Our target is a CENP-V/GFA domain-containing protein from Myxococcia. Its site is a patch of strands bearing hydrophobic side chains, bordered by short helices and loops.

The target sequence is: MFGSCRAGRVAWSPSEGSPYLEKSTTTGGCLCGDVKYEIDGSISPIWLCHCSKCRRRTGSAFHASAVCSPDLFRWVSGEDSIQEYEDTPGYKVRFCPRCGSPVPSYLEQFGLVFLHVGALDGDPGRQIDHHIFVGSKAPWFAITDGHPQYHEHKPRQG

We start from this 80-residue helical minibinder: DFIRYFVRQLRELIEIYERQKDQPEDSEDQKKYIKAAVANFIYFADIFYDFFFENGASEEEQEELEYLLEKLAEIAEELQ

Backbone model:
Amino acid sequence: MFGSCRAGRVAWSPSEGSPYLEKSTTTGGCLCGDVKYEIDGSISPIWLCHCSKCRRRTGSAFHASAVCSPDLFRWVSGEDSIQEYEDTPGYKVRFCPRCGSPVPSYLEQFGLVFLHVGALDGDPGRQIDHHIFVGSKAPWFAITDGHPQYHEHKPRQG
Amino acid sequence: DFIRYFVRQLRELIEIYERQKDQPEDSEDQKKYIKAAVANFIYFADIFYDFFFENGASEEEQEELEYLLEKLAEIAEELQ
């Protein structure tokens, strides 16, 4: 009776956790500590994006990405100081202006909070699910985990 | 229901494109906007399909989402 009706299988939703993951509170923040936030519940599985935009925005071989429901997310401090750069419609980079660290953004088209997983404290209770855009992978980085790799996107399957 | 919200956002994007297609004058800036919005939506939609949809969506919801995503892919091809 509560929440959405499901077709007889347990699935992750923005307001619910996976049956394979324990519900937890996760904190995160910027390098200098001005911006702090909290997620009270589960995040999505983690994906690693190797596209050139993700490499530029992070200065890293990939962007470690996840999302969570806005209902589970709150700013603890520093929200009013956050600055934003919009690369394309719907693709916004938010950061702490003092230290430059990326901070969560709202994906308004999807009603979700976009997370930079490397900035989360401790274990968020999720593992890497897959790699995407490995066709644009940094040539100096080798993927050595056993997770699925997709040239562009993970194929949709029934 | 997140799937319903997701489908609504996709319908709205398609409607925006179809409305602008009926106006034969397209600025360079407007064309870039639509192309970028479509690409960005496809990026996240493909990721979220497996996270949210695969395990909980009804067959009817899956069929509607797949139809709309095919429509969006056609729009992306038209914008190239």
């Amino acid at each position: 009776m509560f929440g959405s009706c499901r077709a007889g299988r347990v699935a992750w939703s923005p307001s619910e956790g996976s049956p394979y993951l324990e519900k937890s509170t996760t904190t995160g923040g910027c390098l200098c500590g001005d911006v702090k936030y909290e997620i009270d519940g589960s995040i999505s599985p983690i994906w690693l994006c190797h596209c050139s935009k993700c490499r530029r925005r992070t200065g890293s071989a990939f962007h470690a990405s996840a999302v969570c429901s806005p209902d589970l997310f709150r700013w603890v401090s520093g929200e009013d100081s956050i600055q934003e750069y919009e690369d394309t419609p719907g693709y916004k980079v938010r950061f702490c202006p003092r230290c430059g660290s990326p901070v969560p953004s709202y994906l308004e088209q999807f009603g979700l909070v976009f997370l930079h997983v490397g900035a989360l404290d401790g274990d968020p209770g999720r593992q890497i699910d897959h790699h995407i855009f490995v066709g644009s992978k940094a040539p100096w980085f080798a993927i050595t985990d056993g997770h699925p790799q997709y040239h562009e996107h993970k194929p949709r399957q029934g | 229901d997140f799937i319903r919200y997701f489908v609504r956002q996709l319908r709205e994007l398609i409607e925006i494109y179809e409305r602008q297609k009926d106006q034969p004058e397209d600025s360079e800036d407007q064309k870039k906007y639509i192309k970028a919005a479509v690409a960005n939506f496809i990026y996240f939609a493909d990721i979220f399909y497996d996270f949210f949809f695969e395990n909980g969506a009804s067959e009817e919801e899956q069929e509607e989402l797949e139809y709309l995503l095919e429509k969006l892919a056609e729009i992306a091809e038209e914008l190239q």

All structures and outcomes here come from computational prediction, so real binding may differ. Each trial makes substitutions in the incumbent, the best binder so far.

## Trial 1

We begin with Y43K, F51I and N55V. In the binder's second helix, Y43 hydrogen-bonds to target W47 and lies against I132 and H153, while F51 covers target P45, W47 and H130. N55, in a loop, touches target A11.

With these applied, predicted binding is greatly reduced, and we keep the starting design. No reliable pose emerges. Losing two interface rings is a plausible cause, though we cannot separate the substitutions.

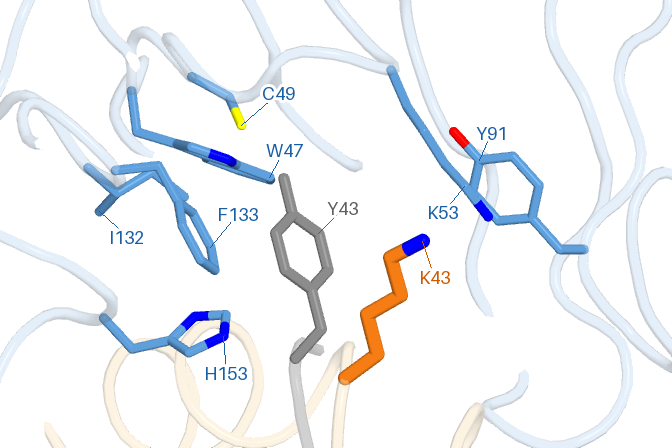
Y43K near target W47, I132 and H153, with the old side chain gray, the new one orange and target residues blue. Throughout, dashed lines are the polar contacts of just the one model drawn; some don't hold up in repeat predictions, and the text doesn't count them.

## Trial 2

Next come F41A, F44I and L69I. Binder F41 rests on target F110, F44 sits among target W47, L107, F110 and F114, and L69 touches target R156.

The prediction places this variant far below the incumbent, which stays. Again the pose is uncertain. Smaller side chains may leave the hydrophobic patch underfilled.

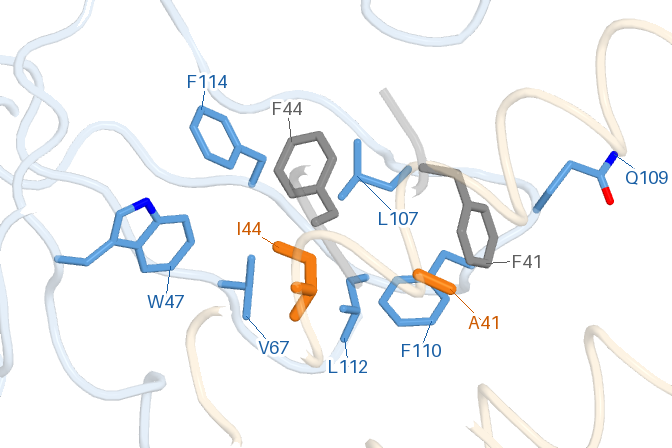
F44I and F41A near target W47, L107, F110 and F114.

## Trial 3

Now we try Q9G and I47N. Q9, in the first helix, touches target Q109, and I47, in the second, lies against target W47 and I132.

The pair makes the modelled interaction stronger and gives us a new incumbent. G9 hardly reaches Q109, while N47 stays against target W47 and hydrogen-bonds to H130. The pose shifts, with the first helix leaving target F110 and binder Y5 bonding to target D71. Either the polar contacts or the repositioning could explain the gain.

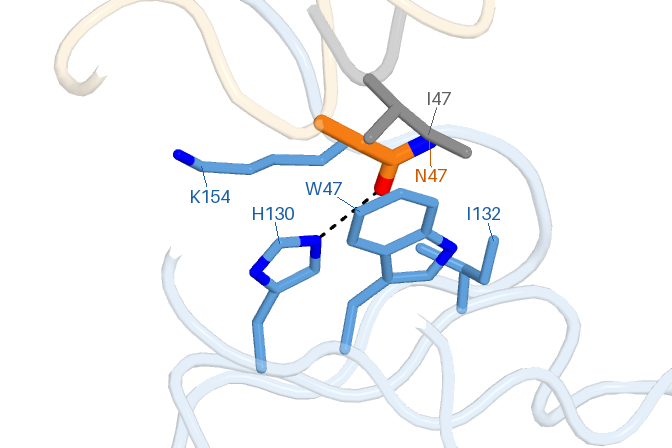
I47N near target W47, H130 and I132.

## Trial 4

Consider N40A and E54R. Binder N40 touches target F110, and E54 forms a salt bridge with target R126.

With both applied, computed binding drops sharply, so we discard them. No dependable pose is found. Arginine facing arginine could be repulsive, and alanine offers F110 little surface, so either might be responsible.

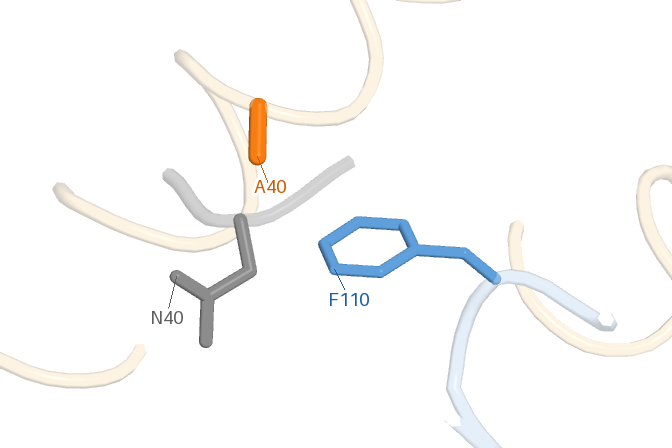
N40A beside target F110.

## Trial 5

F2L changes the start of the first helix, where the phenylalanine contacts target C68, S69 and L112.

The prediction puts it above the incumbent, and we carry it forward. Leucine gives up C68 but keeps the others, and binder F44 gains contact with target W47. Perhaps the smaller side chain lets the binder seat better.

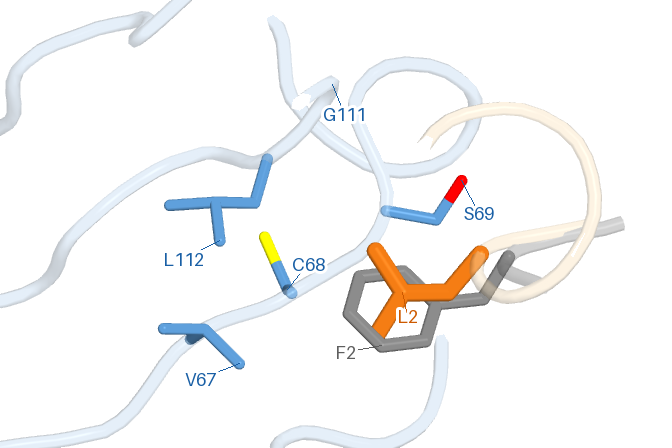
F2L near target C68, S69 and L112.

## Trial 6

N47S replaces the asparagine that leans on target W47 and hydrogen-bonds to H130.

This makes the predicted interaction much weaker, and N47 stays. Serine only grazes target H130 and K154. The pose shifts, and although binder Y43 now bonds to H130, F44 loses target L107 and F114, and F48 loses target V67. Serine is probably too short to brace against target W47 as both isoleucine and asparagine do.

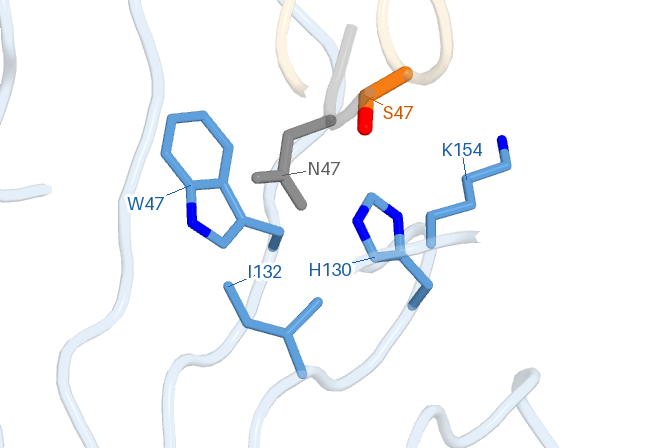
N47S near target W47, H130 and K154.

## Trial 7

We move to the third helix for E70D, where the glutamate has no lasting contact with the target.

With E70D applied, binding is expected to be roughly maintained, and the incumbent stands. Aspartate forms a salt bridge with target R156, but a peripheral pair like this may gain little over being surrounded by water.

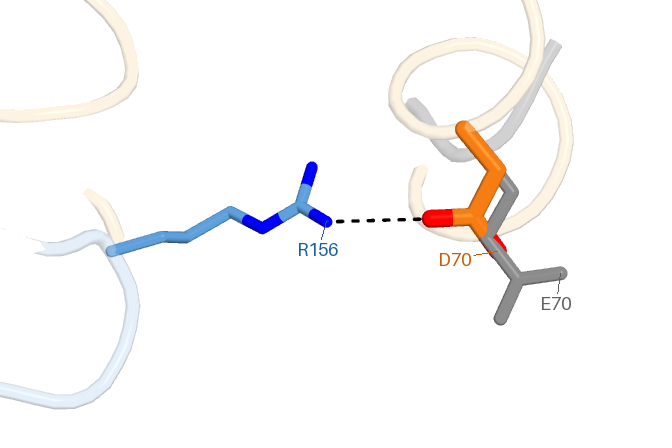
E70D beside target R156.

## Trial 8

A37Q, N40F and D46T all fall in the second helix. A37 brushes target Q109 and F110, N40 touches target F110, and D46 forms a salt bridge with target R156.

The model places this variant above the incumbent, and we adopt all three substitutions. Q37 hydrogen-bonds to target Q109 and lies against F110, while F40 spreads across target G90, Y91 and F110. T46 gives up the salt bridge, and binder F41 loses target Q109. Fuller coverage around F110 plausibly outweighs these losses, though no substitution can take sole credit.

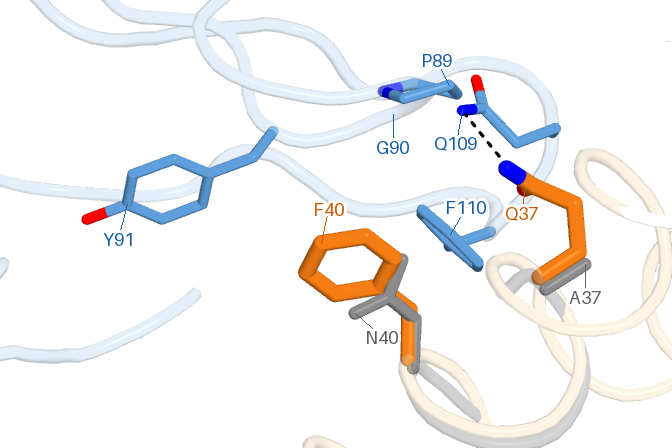
N40F and A37Q near target G90, Y91, Q109 and F110.

## Trial 9

Here F44I accompanies A76Y. Binder F44 nestles among target W47, V67, L107, F110, L112 and F114, while A76, in the third helix, has no regular target contact.

The pair makes the computed interaction far weaker, and we set it aside. Y76 stays clear of the target, and I44 only skims target W47 and L112. The pose moves, and binder F6 and F48 lose target L112. A short, branched side chain probably cannot fill the ring's space.

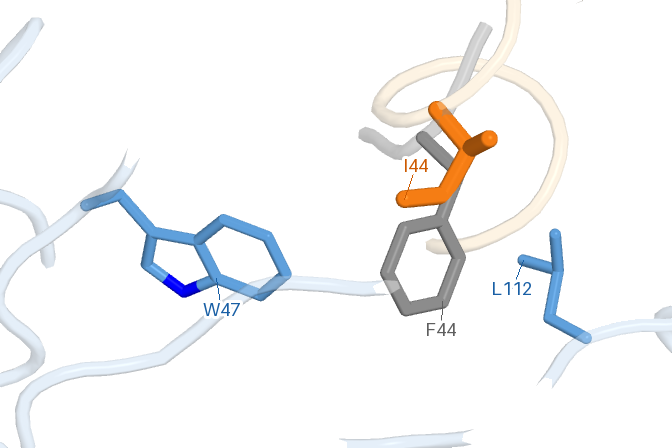
F44I near target W47 and L112, with the old binder laid onto the new pose.

## Trial 10

We now combine F44I with E63A and E66N. F44 occupies the same hydrophobic pocket, while in the third helix E63 makes no consistent contact and E66 grazes target R156.

With these applied, predicted binding falls steeply, and the incumbent remains. A63 and N66 engage the target no more than before, while I44 retains only target F110. F44I has now accompanied large losses with different partners, making it the likely cause, although it is never tested alone.

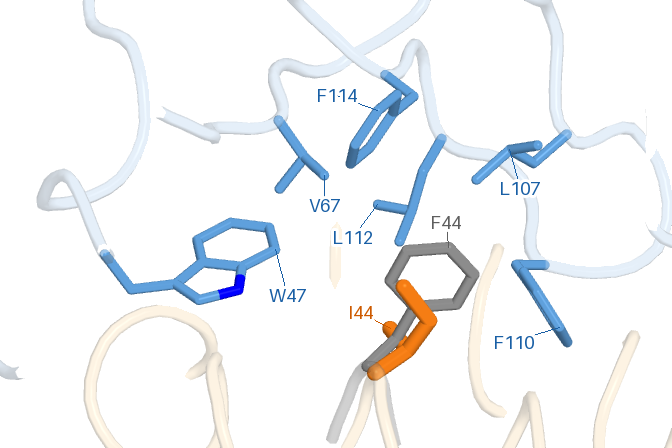
F44I among target W47, V67, L107, F110, L112 and F114.

## Trial 11

I75L alters a third-helix residue with no persistent target contact.

The prediction places it below the incumbent, so I75 stays. Leucine does not engage the target either, and the contacts leave this loss unexplained.

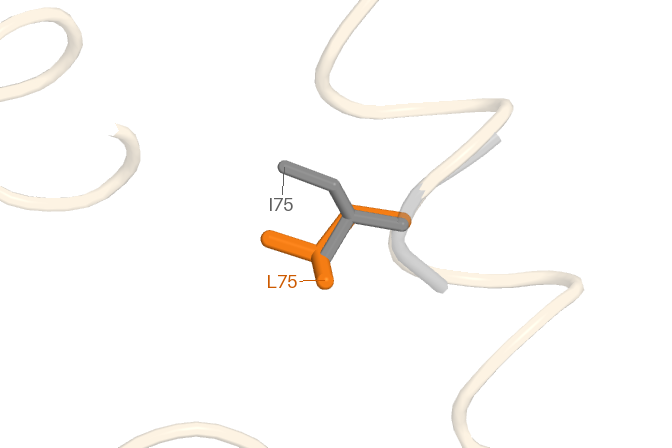
I75L, with no target residue close enough to draw.

## Trial 12

K32A and I42L are in the second helix, where neither original residue holds a contact with the target.

Together they make the modelled interaction much weaker and are dropped. The new residues make no lasting contacts, yet binder F40 loses target Y91, and Y43 loses its packing and hydrogen bond with target W47. They may disturb how the helix presents these rings.

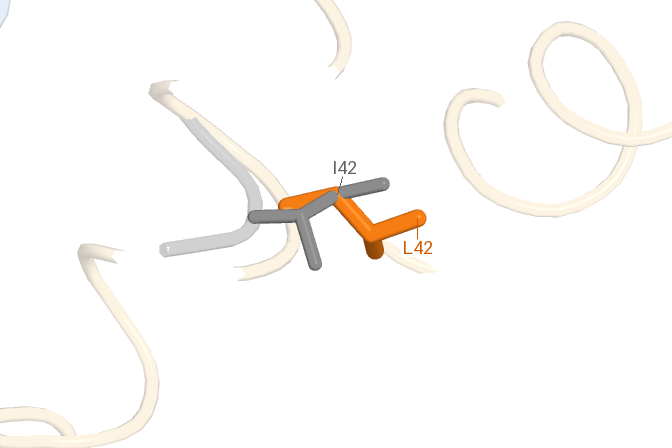
I42L, with the old binder laid onto the new pose and no target residue close enough to draw.

## Trial 13

Next is E66N alone, replacing the glutamate that brushes target R156.

With it applied, expected binding is about the same, and we keep the incumbent. Asparagine loses that faint contact, which apparently matters little. This also argues against E66N causing the loss in trial 10.

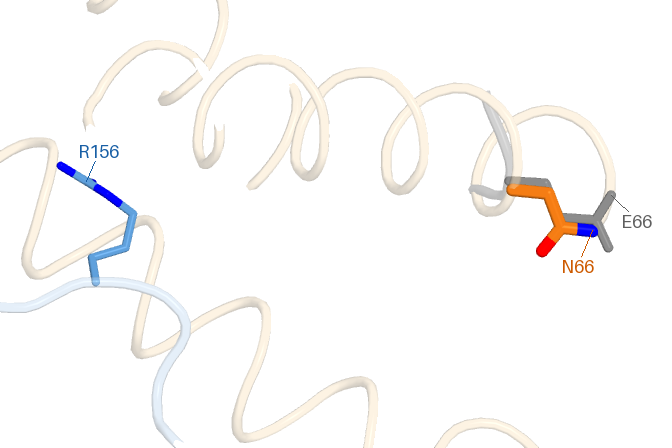
E66N near target R156.

## Trial 14

E54Y replaces the acid that pairs with target R126.

The computation puts it far below the incumbent, so E54 is retained. Tyrosine loses the salt bridge and scarcely reaches target P14, while binder F6 loses target L112. Together with trial 4, this suggests that the negative charge anchors this end of the helix.

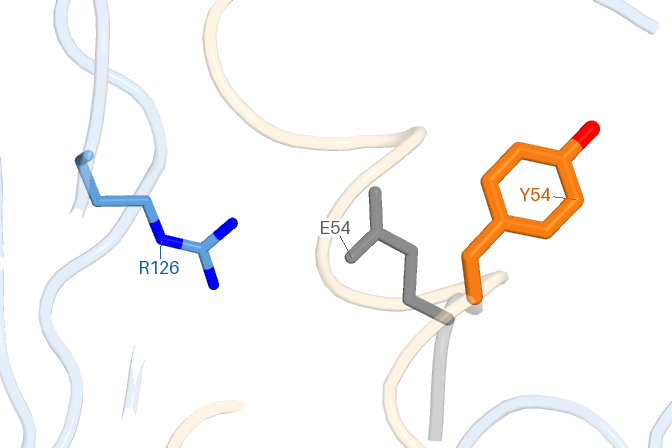
E54Y near target R126.

## Trial 15

Now Q23E joins E70D. Q23 lies in a binder loop without regular target contact, and E70 now grazes target R156.

The pair makes the predicted interaction neither stronger nor weaker, and we keep neither. E23 does not engage the target, and D70 again bridges to R156 without evident benefit.

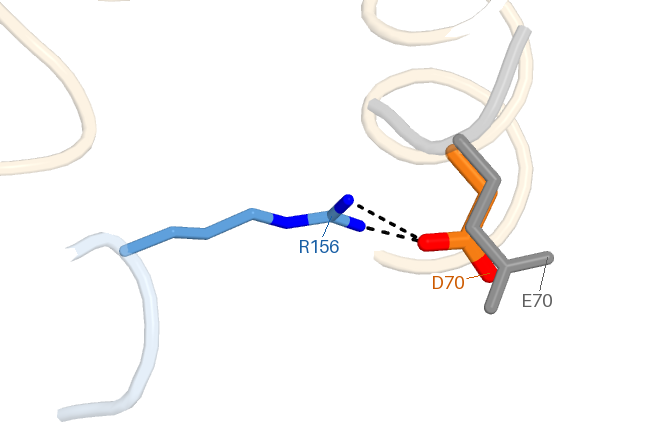
E70D alongside target R156.

## Trial 16

We test E70D alone on the present incumbent, whose glutamate just reaches target R156.

Modelled binding is essentially maintained, and E70 stays. This time aspartate makes no stable contact. The outcome is alike with or without the bridge, suggesting that it contributes little.

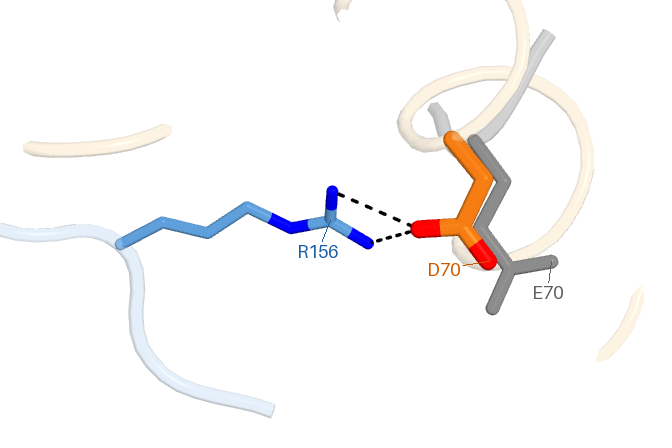
E70D near target R156.

## Trial 17

A39G and Q62R change the second and third helices, at residues with no sustained target contact.

The prediction places this variant about level with the incumbent, which we keep. Neither replacement engages the target. Glycine can destabilize a helix, but the pair shows no net cost.

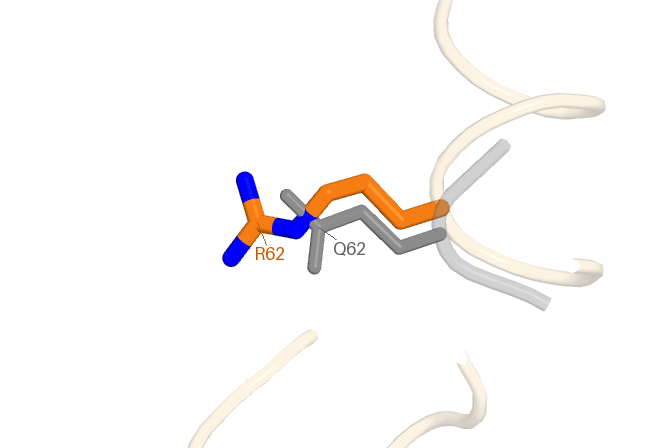
Q62R, with no target residue close enough to draw.

## Trial 18

Here R19K accompanies E66N. R19, in the first helix, holds no target contact, and E66 lightly touches target R156.

They leave the computed interaction about as strong as before, and the incumbent stands. Neither new residue holds a contact, consistent with a conservative swap and a dispensable edge interaction.

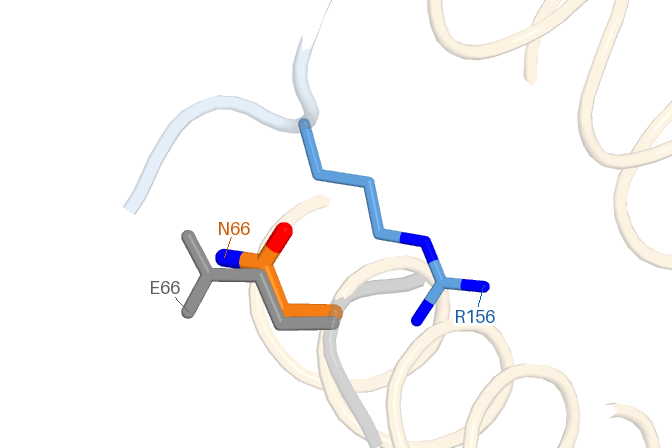
E66N beside target R156.

## What the target wants

The best design comes from trial 8 and carries F2L, Q9G, A37Q, N40F, D46T and I47N. It is predicted to bind far better than the start, with a confidently modelled interface.

Its sequence is: DLIRYFVRGLRELIEIYERQKDQPEDSEDQKKYIKAQVAFFIYFATNFYDFFFENGASEEEQEELEYLLEKLAEIAEELQ

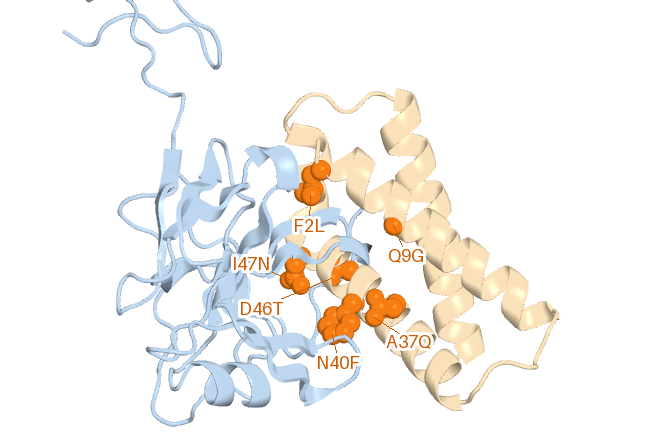
The final complex, with the target pale blue, the binder pale orange and side chains that differ from the start as orange spheres.

The predictions favor an aromatic face on the binder's second helix. F44 fills the pocket between target W47 and F110, with F48 beside it on target V67 and L112. F40 and F41 cover target F110, Y43 packs and hydrogen-bonds with target W47, and F51 lies along the target loop around P45. On the first helix, leucine is preferred to phenylalanine at position 2, joining F6 against target L112.

Around this core, the favored design places polar side chains with specific partners: binder N47 with target H130, Q37 with target Q109, Y5 with target D71, and the acidic E54 with target R126. Salt bridges to target R156 appear optional.

The predictions argue against shrinking the central rings, especially F44, shortening position 47 to serine, or removing the negative charge at 54. They also counsel care away from the interface, where even I75L, or K32A with I42L, weakens modelled binding.